Mutations of a nanobody modelled against a Nocardioides anti-sigma factor antagonist

The target was an anti-sigma factor antagonist from Nocardioides, or possibly one domain of it. The site comprised a β-strand, the loop after it and an adjacent helix. Structures and binding outcomes alike came from computation, with no experimental measurement.

Target sequence: MQTTRTFTMAVSGDLDLEGALRLREAVCRQLAPDVAADVTMDLTDVRFIDCSGVGALLWTRRRVRDSGGTLVLSGGNRSVTRLLHPLGLSAVLSETRRLA

Starting nanobody (VHH): QVQLVESGGGSVQAGGSLRLSCAASGSISSFKAMGWFRQAPGKEREGVAALNTRTGRTYYANSVKGRFTVSLDNAKNTVYLQMNSLKPEDTALYYCAAPKDGFVITTSVWDGIYWGQGTQVTVSA

Co-folded model of the target and the binder:
Amino acid sequence: MQTTRTFTMAVSGDLDLEGALRLREAVCRQLAPDVAADVTMDLTDVRFIDCSGVGALLWTRRRVRDSGGTLVLSGGNRSVTRLLHPLGLSAVLSETRRLA
Amino acid sequence: QVQLVESGGGSVQAGGSLRLSCAASGSISSFKAMGWFRQAPGKEREGVAALNTRTGRTYYANSVKGRFTVSLDNAKNTVYLQMNSLKPEDTALYYCAAPKDGFVITTSVWDGIYWGQGTQVTVSA
Repeated sequence: MQTTRTFTMAVSGDLDLEGALRLREAVCRQLAPDVAADVTMDLTDVRFIDCSGVGALLWTRRRVRDSGGTLVLSGGNRSVTRLLHPLGLSAVLSETRRLA
Repeated sequence: QVQLVESGGGSVQAGGSLRLSCAASGSISSFKAMGWFRQAPGKEREGVAALNTRTGRTYYANSVKGRFTVSLDNAKNTVYLQMNSLKPEDTALYYCAAPKDGFVITTSVWDGIYWGQGTQVTVSA
């Protein structure tokens, strides 16, 4: 009897070196490796991402897939989306700039 | 030391509404996130709603989407949970919480967080 958990993980800061480490720690706490989870990772509030951040996202995708789940990226500004697209990480871009 | 005090719980009939409040002894702006959790008798604690205190973005468990709204009033240093269309399944002890590190905000279980004592919500059929 397997239970697949479904939830959102929203990143609330930059995915630079420090952010990548904090993301990896959060994933380890939230995603047991033997329990399948369908995760939406919300990048709406991420202003900046570098190679460390991309590495953490790729690592997360592998971890989720190894457990039998799926990772979907959501949100992200144009610069984040441009960086992630060639690496096979897809995201649904959502823009709500006019609303406070 | 941070103290969180929940209020606004009570008994209502199915379809009713309640608004929970969470007052903080320190400035809520010092936390990057605030959230609501609940625990029904015999069940594990589950996340209900979360809010990014800087951006105001809100996140909800699937079981409450469209019925519950979390909000922040900085002037009153208080976080609210508006609960509409309540169901008997919503019966639980509701907790306000703030994570020590809100870099990743989730509607799952938070580790290393501050908890209030909880406020009881009972929904009768």

Numbering ran sequentially along each chain and followed no antibody scheme. At the start, the binder's CDR3 lay along the target's strand and loop (F7 to L15) and against its helix (G19 to Q30), while CDR2 reached the target's A10, S12 and T44. Each round mutated the binder and compared the variant with the template, the best design up to that point.

The first round tested G102A in CDR3, where the glycine backbone hydrogen-bonded to the target's S12. The prediction was essentially unchanged, and the template was kept. Alanine made the same bond, as might be expected of a contact that uses no side chain.

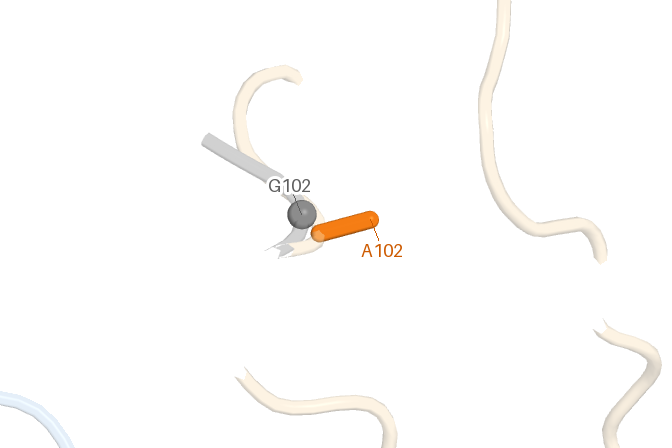
G102A, with no target residue near enough to draw; close-ups show old side chains in gray, new ones in orange and target residues in blue. In every panel, a dashed line is a polar contact in that particular model; the text counts only contacts that most of the models share.

Round 2 combined T107L+D111K in CDR3. T107 had grazed the target's F7 and T8, and D111 had rested against its R29. The result was a large predicted loss, with no reliable placement of the binder. Lysine may have been repelled by the target's arginine, but the two mutations were not separated.

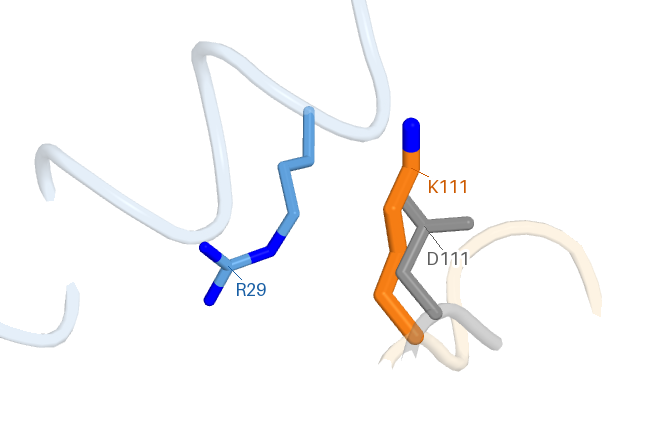
D111K beside target R29, with the variant superimposed on the earlier pose.

In round 3, G112Y replaced a CDR3 glycine that made no consistent contact with the target. The variant was a better predicted binder and became the template. Tyrosine made no consistent contact either, but the binder's I105 now touched the target's S12, and its W110 and D111 touched the target's Q30. The effect was probably indirect, perhaps through a less flexible CDR3.

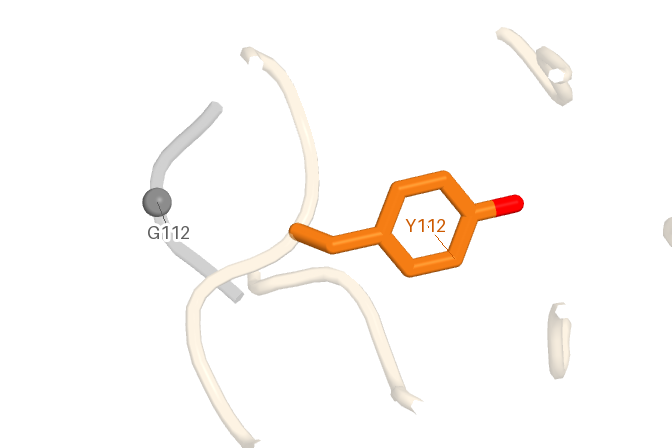
G112Y, with the old binder superimposed on the new pose and no target residue near enough to draw.

Round 4 tested I105L. This CDR3 isoleucine formed a main-chain hydrogen bond with the target's A10 and leaned on its S12. The variant came out far behind in the prediction and could not be docked with confidence. Isoleucine branches at the β-carbon and favors extended backbones, so leucine may have supported the pairing with the target strand less well.

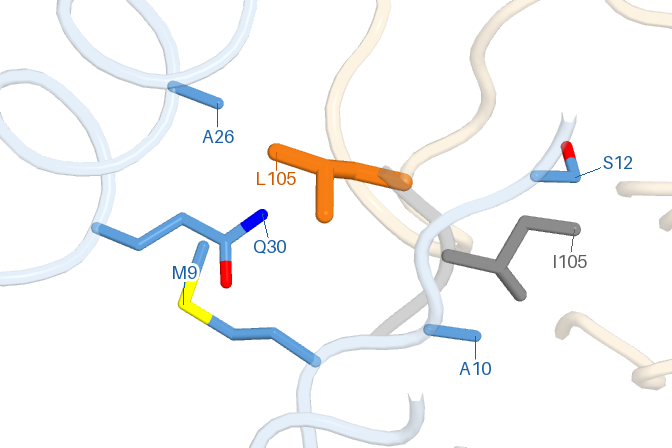
I105L with target M9, A10, S12, A26 and Q30.

Round 5 introduced S108G, at a CDR3 serine lying against the target's F7. The modelled interface deteriorated sharply. Glycine lost that contact and only brushed the target's Q30. Lost packing or added flexibility may have mattered in this particular loop, although so small a contact change hardly explained the size of the effect.

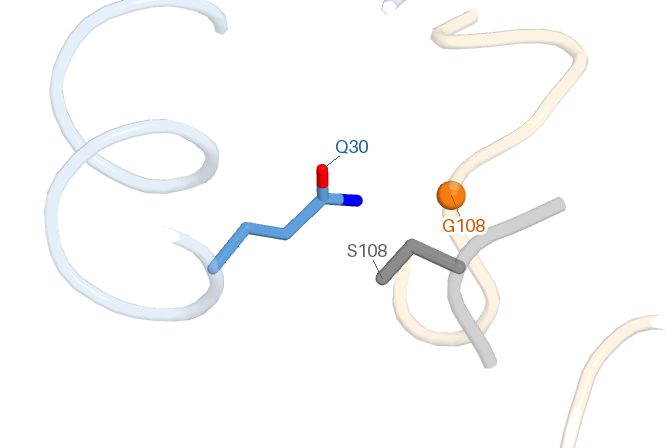
S108G near target Q30, with the old binder superimposed on the new pose.

Round 6 made three CDR3 mutations, F103Y+V104S+W110Q. F103 had nestled among the target's V11, G13, L15, G19, R22 and L23, with backbone bonds to its S12. V104 had touched the target's M9, L23 and A26, and W110 its Q30. The predicted effect was strongly negative, and no dependable complex emerged. Placing hydroxyls in the largely nonpolar groove between strand and helix was a plausible cause, though no mutation could be singled out.

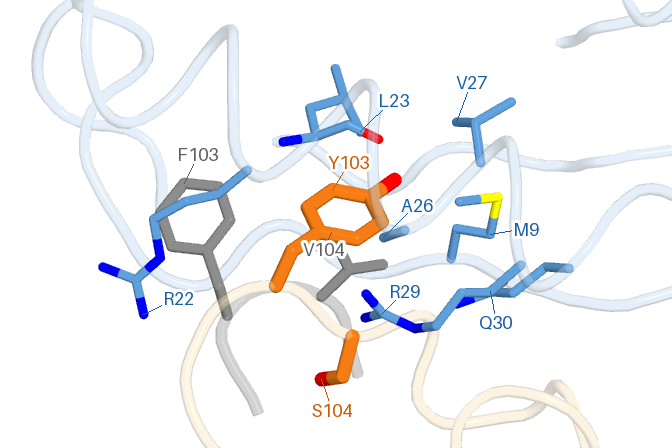
F103Y+V104S, superimposed on the earlier pose, with target M9, R22, L23, A26, V27, R29 and Q30.

Round 7 tested N52R+S108G+D111L. N52, in CDR2, had lightly touched the target's S12 and D45. S108 lay against the target's F7, while D111 formed a salt bridge with its R29 and touched its Q30. The variant finished about level in the prediction and was not adopted. R52 hydrogen-bonded to the target's S12 and formed a salt bridge with its D45, L111 lay against its A26 and R29, and G108 skimmed its F7 and Q30. One salt bridge had thus been exchanged for another, and the accompanying mutations apparently offset the predicted cost of S108G.

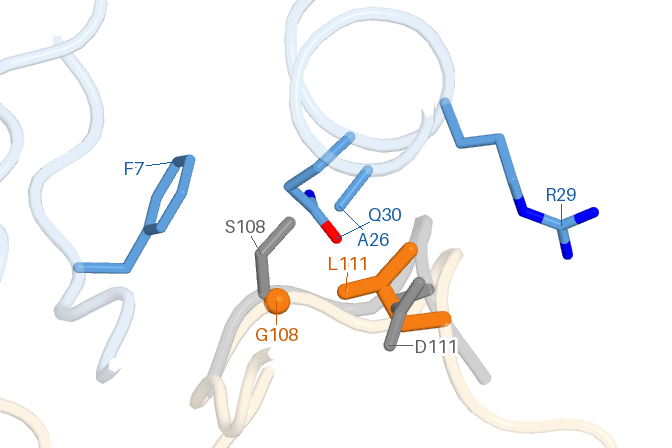
S108G+D111L with target F7, A26, R29 and Q30.

In round 8, F103I changed only the phenylalanine seated between the target's V11, L15 and helix. This variant was a much poorer predicted binder, with no trustworthy binding mode. Hydrophobicity alone seemed insufficient: the shorter, branched isoleucine probably could not fill the space that a flat ring occupied beside the target's G13 and G19.

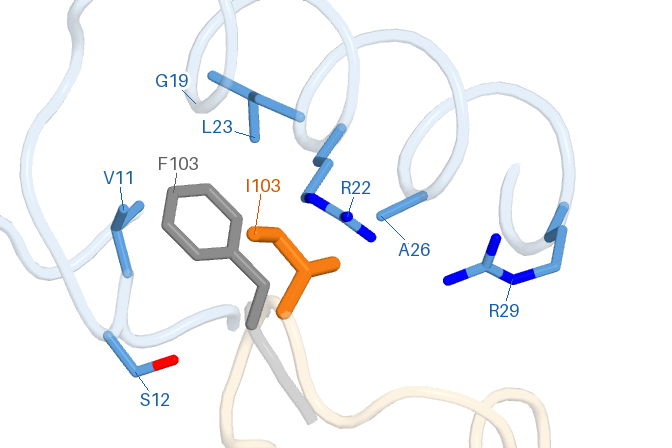
F103I with target V11, S12, G19, R22, L23, A26 and R29.

Round 9 tested R54K in CDR2, where the arginine had no persistent target contact in the template. The predicted effect was neutral, and arginine was retained. Lysine also made no lasting contact, so the exchange probably just preserved an exposed positive charge.

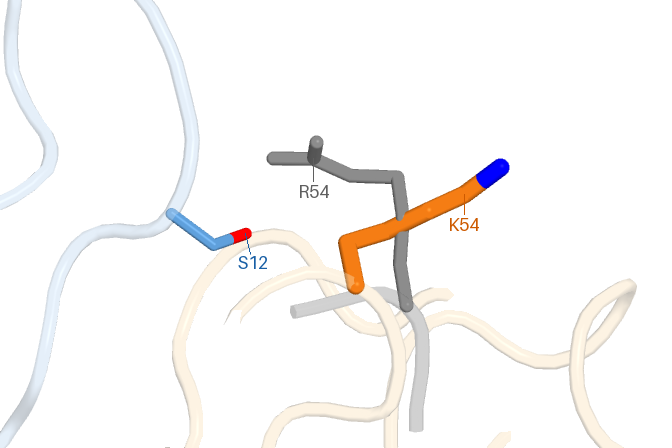
R54K near target S12.

Round 10 introduced F103E at the ring that contacted the target's V11, G13, L15, G19, R22 and L23. A large predicted loss followed, and the model could not settle on a placement. Although the target's R22 offered an opposite charge, glutamate would have surrendered the ring's packing and put a carboxylate in mostly nonpolar surroundings.

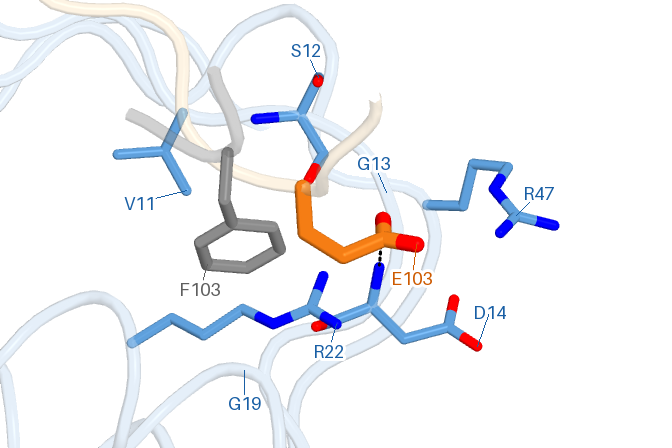
F103E with target V11, S12, G13, D14, G19, R22 and R47.

Round 11 combined Y59M+F103Q+V104L. Y59, in CDR2, had rested on the target's A10, F103 had filled its pocket, and V104 had touched the target's M9, L23 and A26. The modelled interface deteriorated greatly. M59 spread over the target's T8 to A10, and L104 additionally reached its V11, V27 and Q30. Q103, however, kept only the main-chain bond to the target's S12 and contact with its R22, and the binder's D101 lost its salt bridge to that arginine. Wider contact nearby apparently did not make up for the missing ring, although the three effects were not isolated.

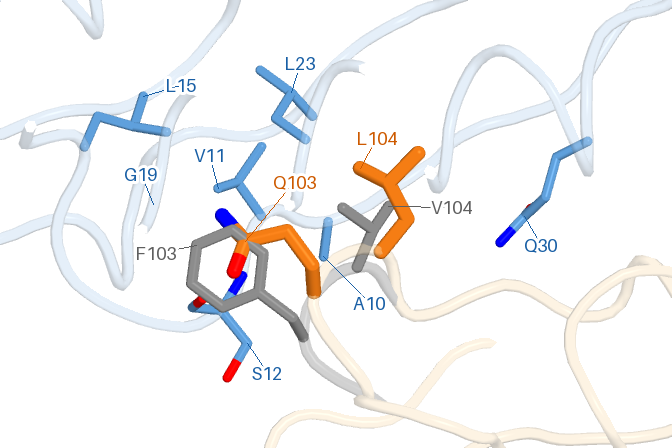
F103Q+V104L with target A10, V11, S12, L15, G19, L23 and Q30.

Round 12 tested S108G+W110N, at CDR3 residues that lay against the target's F7 and Q30, respectively. The variant came out far ahead in the prediction and replaced the template. The G108 backbone hydrogen-bonded to the target's Q30, and N110 touched its R29 and bonded to that residue's backbone. The binder's T107 also gained a bond to the backbone of the target's T8, and Y59 reached its T8 and D42. Because S108G alone had been unfavorable on the same template, the gain required W110N, which was not tried separately. A small amide suits exposed backbone at a helix end, and glycine may have let the loop bend to reach it.

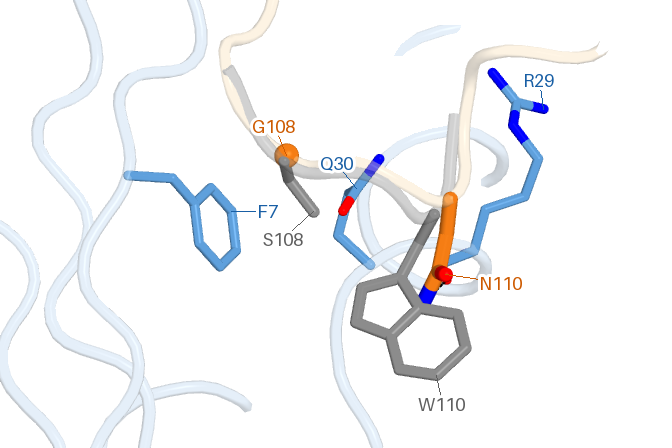
S108G+W110N with target F7, R29 and Q30.

Round 13 made G108A+N110R, at the residues now bonded to the target's Q30 and R29. The predicted effect was strongly negative. A108 touched the target's F7 but lost the bond to its Q30, while R110 kept only the backbone bond to its R29. The binder's T107 lost both bonds to the target's T8, and T106 left its M9. The added methyl may have shifted the loop off the strand, or arginine may have been unwelcome beside the target's R29.

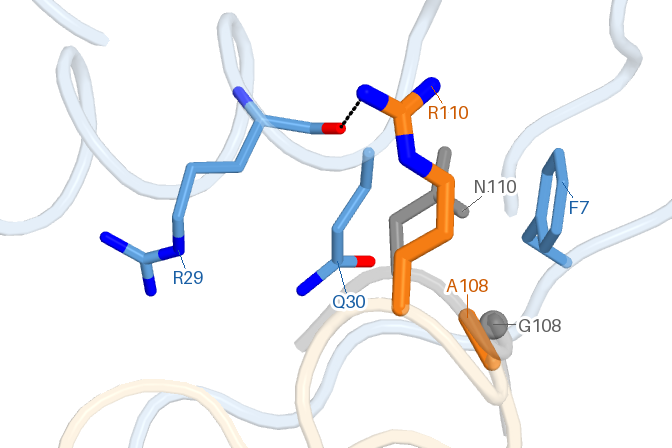
G108A+N110R with target F7, R29 and Q30.

Round 14 tested F103Y+T106K+T107N. F103 occupied its pocket, both threonines hydrogen-bonded to the backbone of the target's T8, and T106 also touched its M9. The variant was a far poorer predicted binder, with no credible docked structure. Losing two β-branched, hydroxyl-bearing residues could have undone the strand pairing, and tyrosine may have fitted the pocket badly, but their contributions were unresolved.

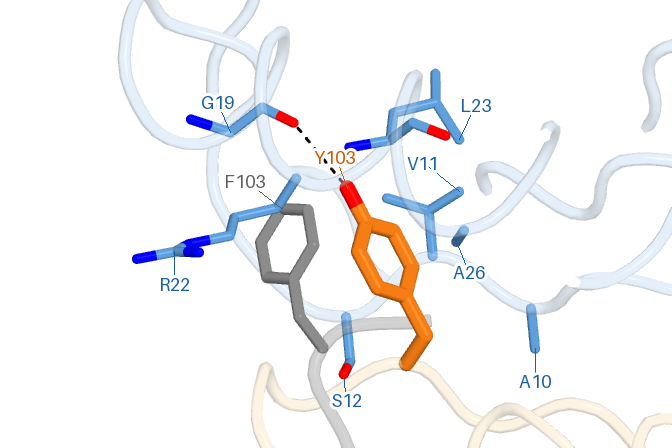
F103Y with target A10, V11, S12, G19, R22, L23 and A26.

Round 15 combined G56R+G102E+I105V. G56, in CDR2, had no regular target contact, while the backbones of G102 and I105 bonded to the target's S12 and A10, respectively. The modelled interface improved, and the variant became the template. E102 and V105 kept those bonds, with valine preserving the β-branch that leucine had lacked. R56 lay against the target's L99, paired with its main chain and bonded to the backbone of its A100. The binder's L51 also reached the target's L99, and N52 and R54 bonded to its S12, although V104 lost touch with its L23. Engagement of the target's C-terminal tail was a likely source of the gain, but no mutation was tested alone.

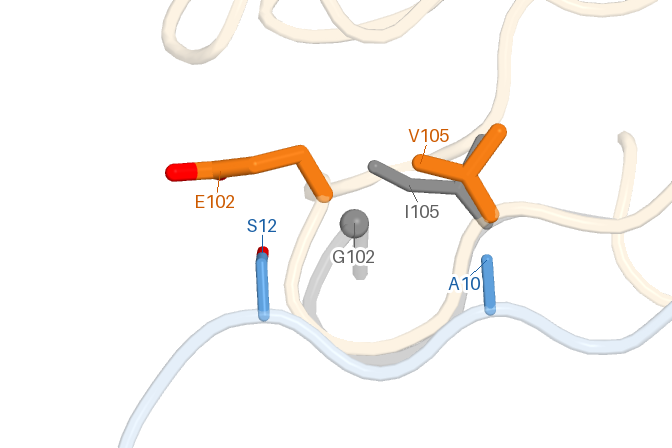
G102E+I105V with target A10 and S12.

Round 16 tested D101E+G108V in CDR3. D101 formed a salt bridge with the target's R22, and the G108 backbone bonded to its Q30. There was a large predicted loss, and the binder's position became uncertain. Valine may have obstructed a bend that glycine allowed, consistent with the G108A variant, or the longer glutamate may have misaligned the salt bridge.

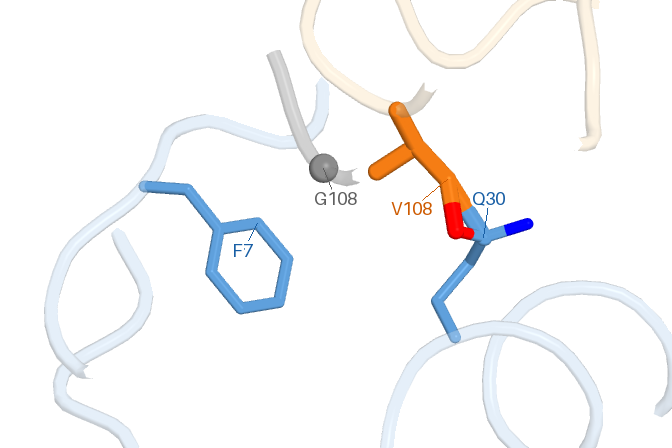
G108V with target F7 and Q30.

Round 17 introduced T55Y+R56Y in CDR2, where T55 touched the target's D45 and R56 held its L99 and A100. The variant fell far behind in the prediction. Y55 lay against the target's S12 and D45, but Y56 made no sustained contact. The binder's L51, R54 and R57 also lost contacts with the target's L99, S12 and T96, respectively. The two rings, singly or together, probably disrupted the fit against the tail.

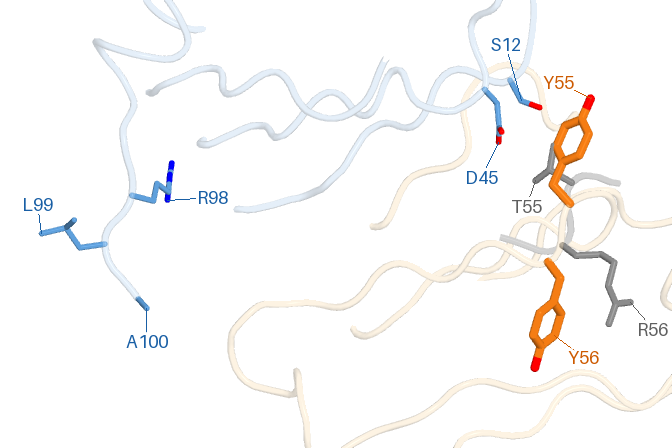
T55Y+R56Y with target S12, D45, R98, L99 and A100.

The best design overall was that of round 15, carrying G56R+G102E+I105V+S108G+W110N+G112Y. It was a far better predicted binder than the starting nanobody, and its interface was modelled with confidence.

Final sequence: QVQLVESGGGSVQAGGSLRLSCAASGSISSFKAMGWFRQAPGKEREGVAALNTRTRRTYYANSVKGRFTVSLDNAKNTVYLQMNSLKPEDTALYYCAAPKDEFVVTTGVNDYIYWGQGTQVTVSA

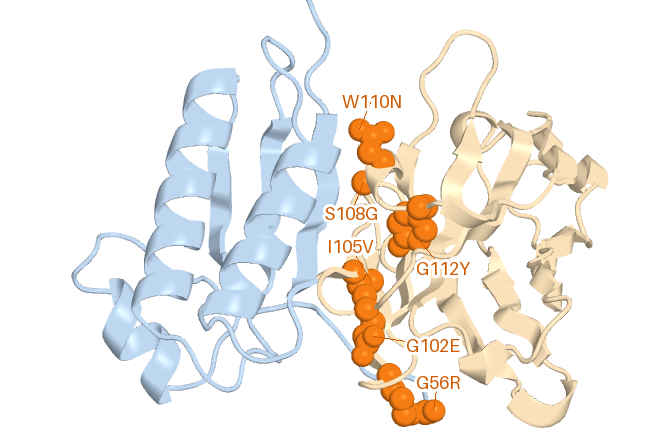
The final complex, with the target in pale blue, the binder in pale orange and side chains that differ from the start as orange spheres.

Overall, the predictions favored a CDR3 that paired with the target's strand from T8 to S12 and seated F103 between that strand and the helix. Every variant lacking this phenylalanine fared much worse. The preferred arrangement had a nonpolar V104 against the target's M9 and A26, isoleucine or valine at binder position 105, and threonines at 106 and 107. Along the helix, the binder's D101 and D111 met the target's R22 and R29, while G108 together with N110 supplied hydrogen bonds at the helix end. Tyrosine was favored over glycine at binder position 112, apparently indirectly, and position 102 tolerated alanine or glutamate. In CDR2, R56 and its neighbors extended the modelled interface onto the target's tail.

The predictions argued against replacing F103, placing leucine at binder position 105, or introducing S108G alone. On the less direct evidence of combined mutations, they also disfavored enlarging G108 once N110 was present, adding positive charge beside the target's R29, and placing tyrosines at binder positions 55 and 56.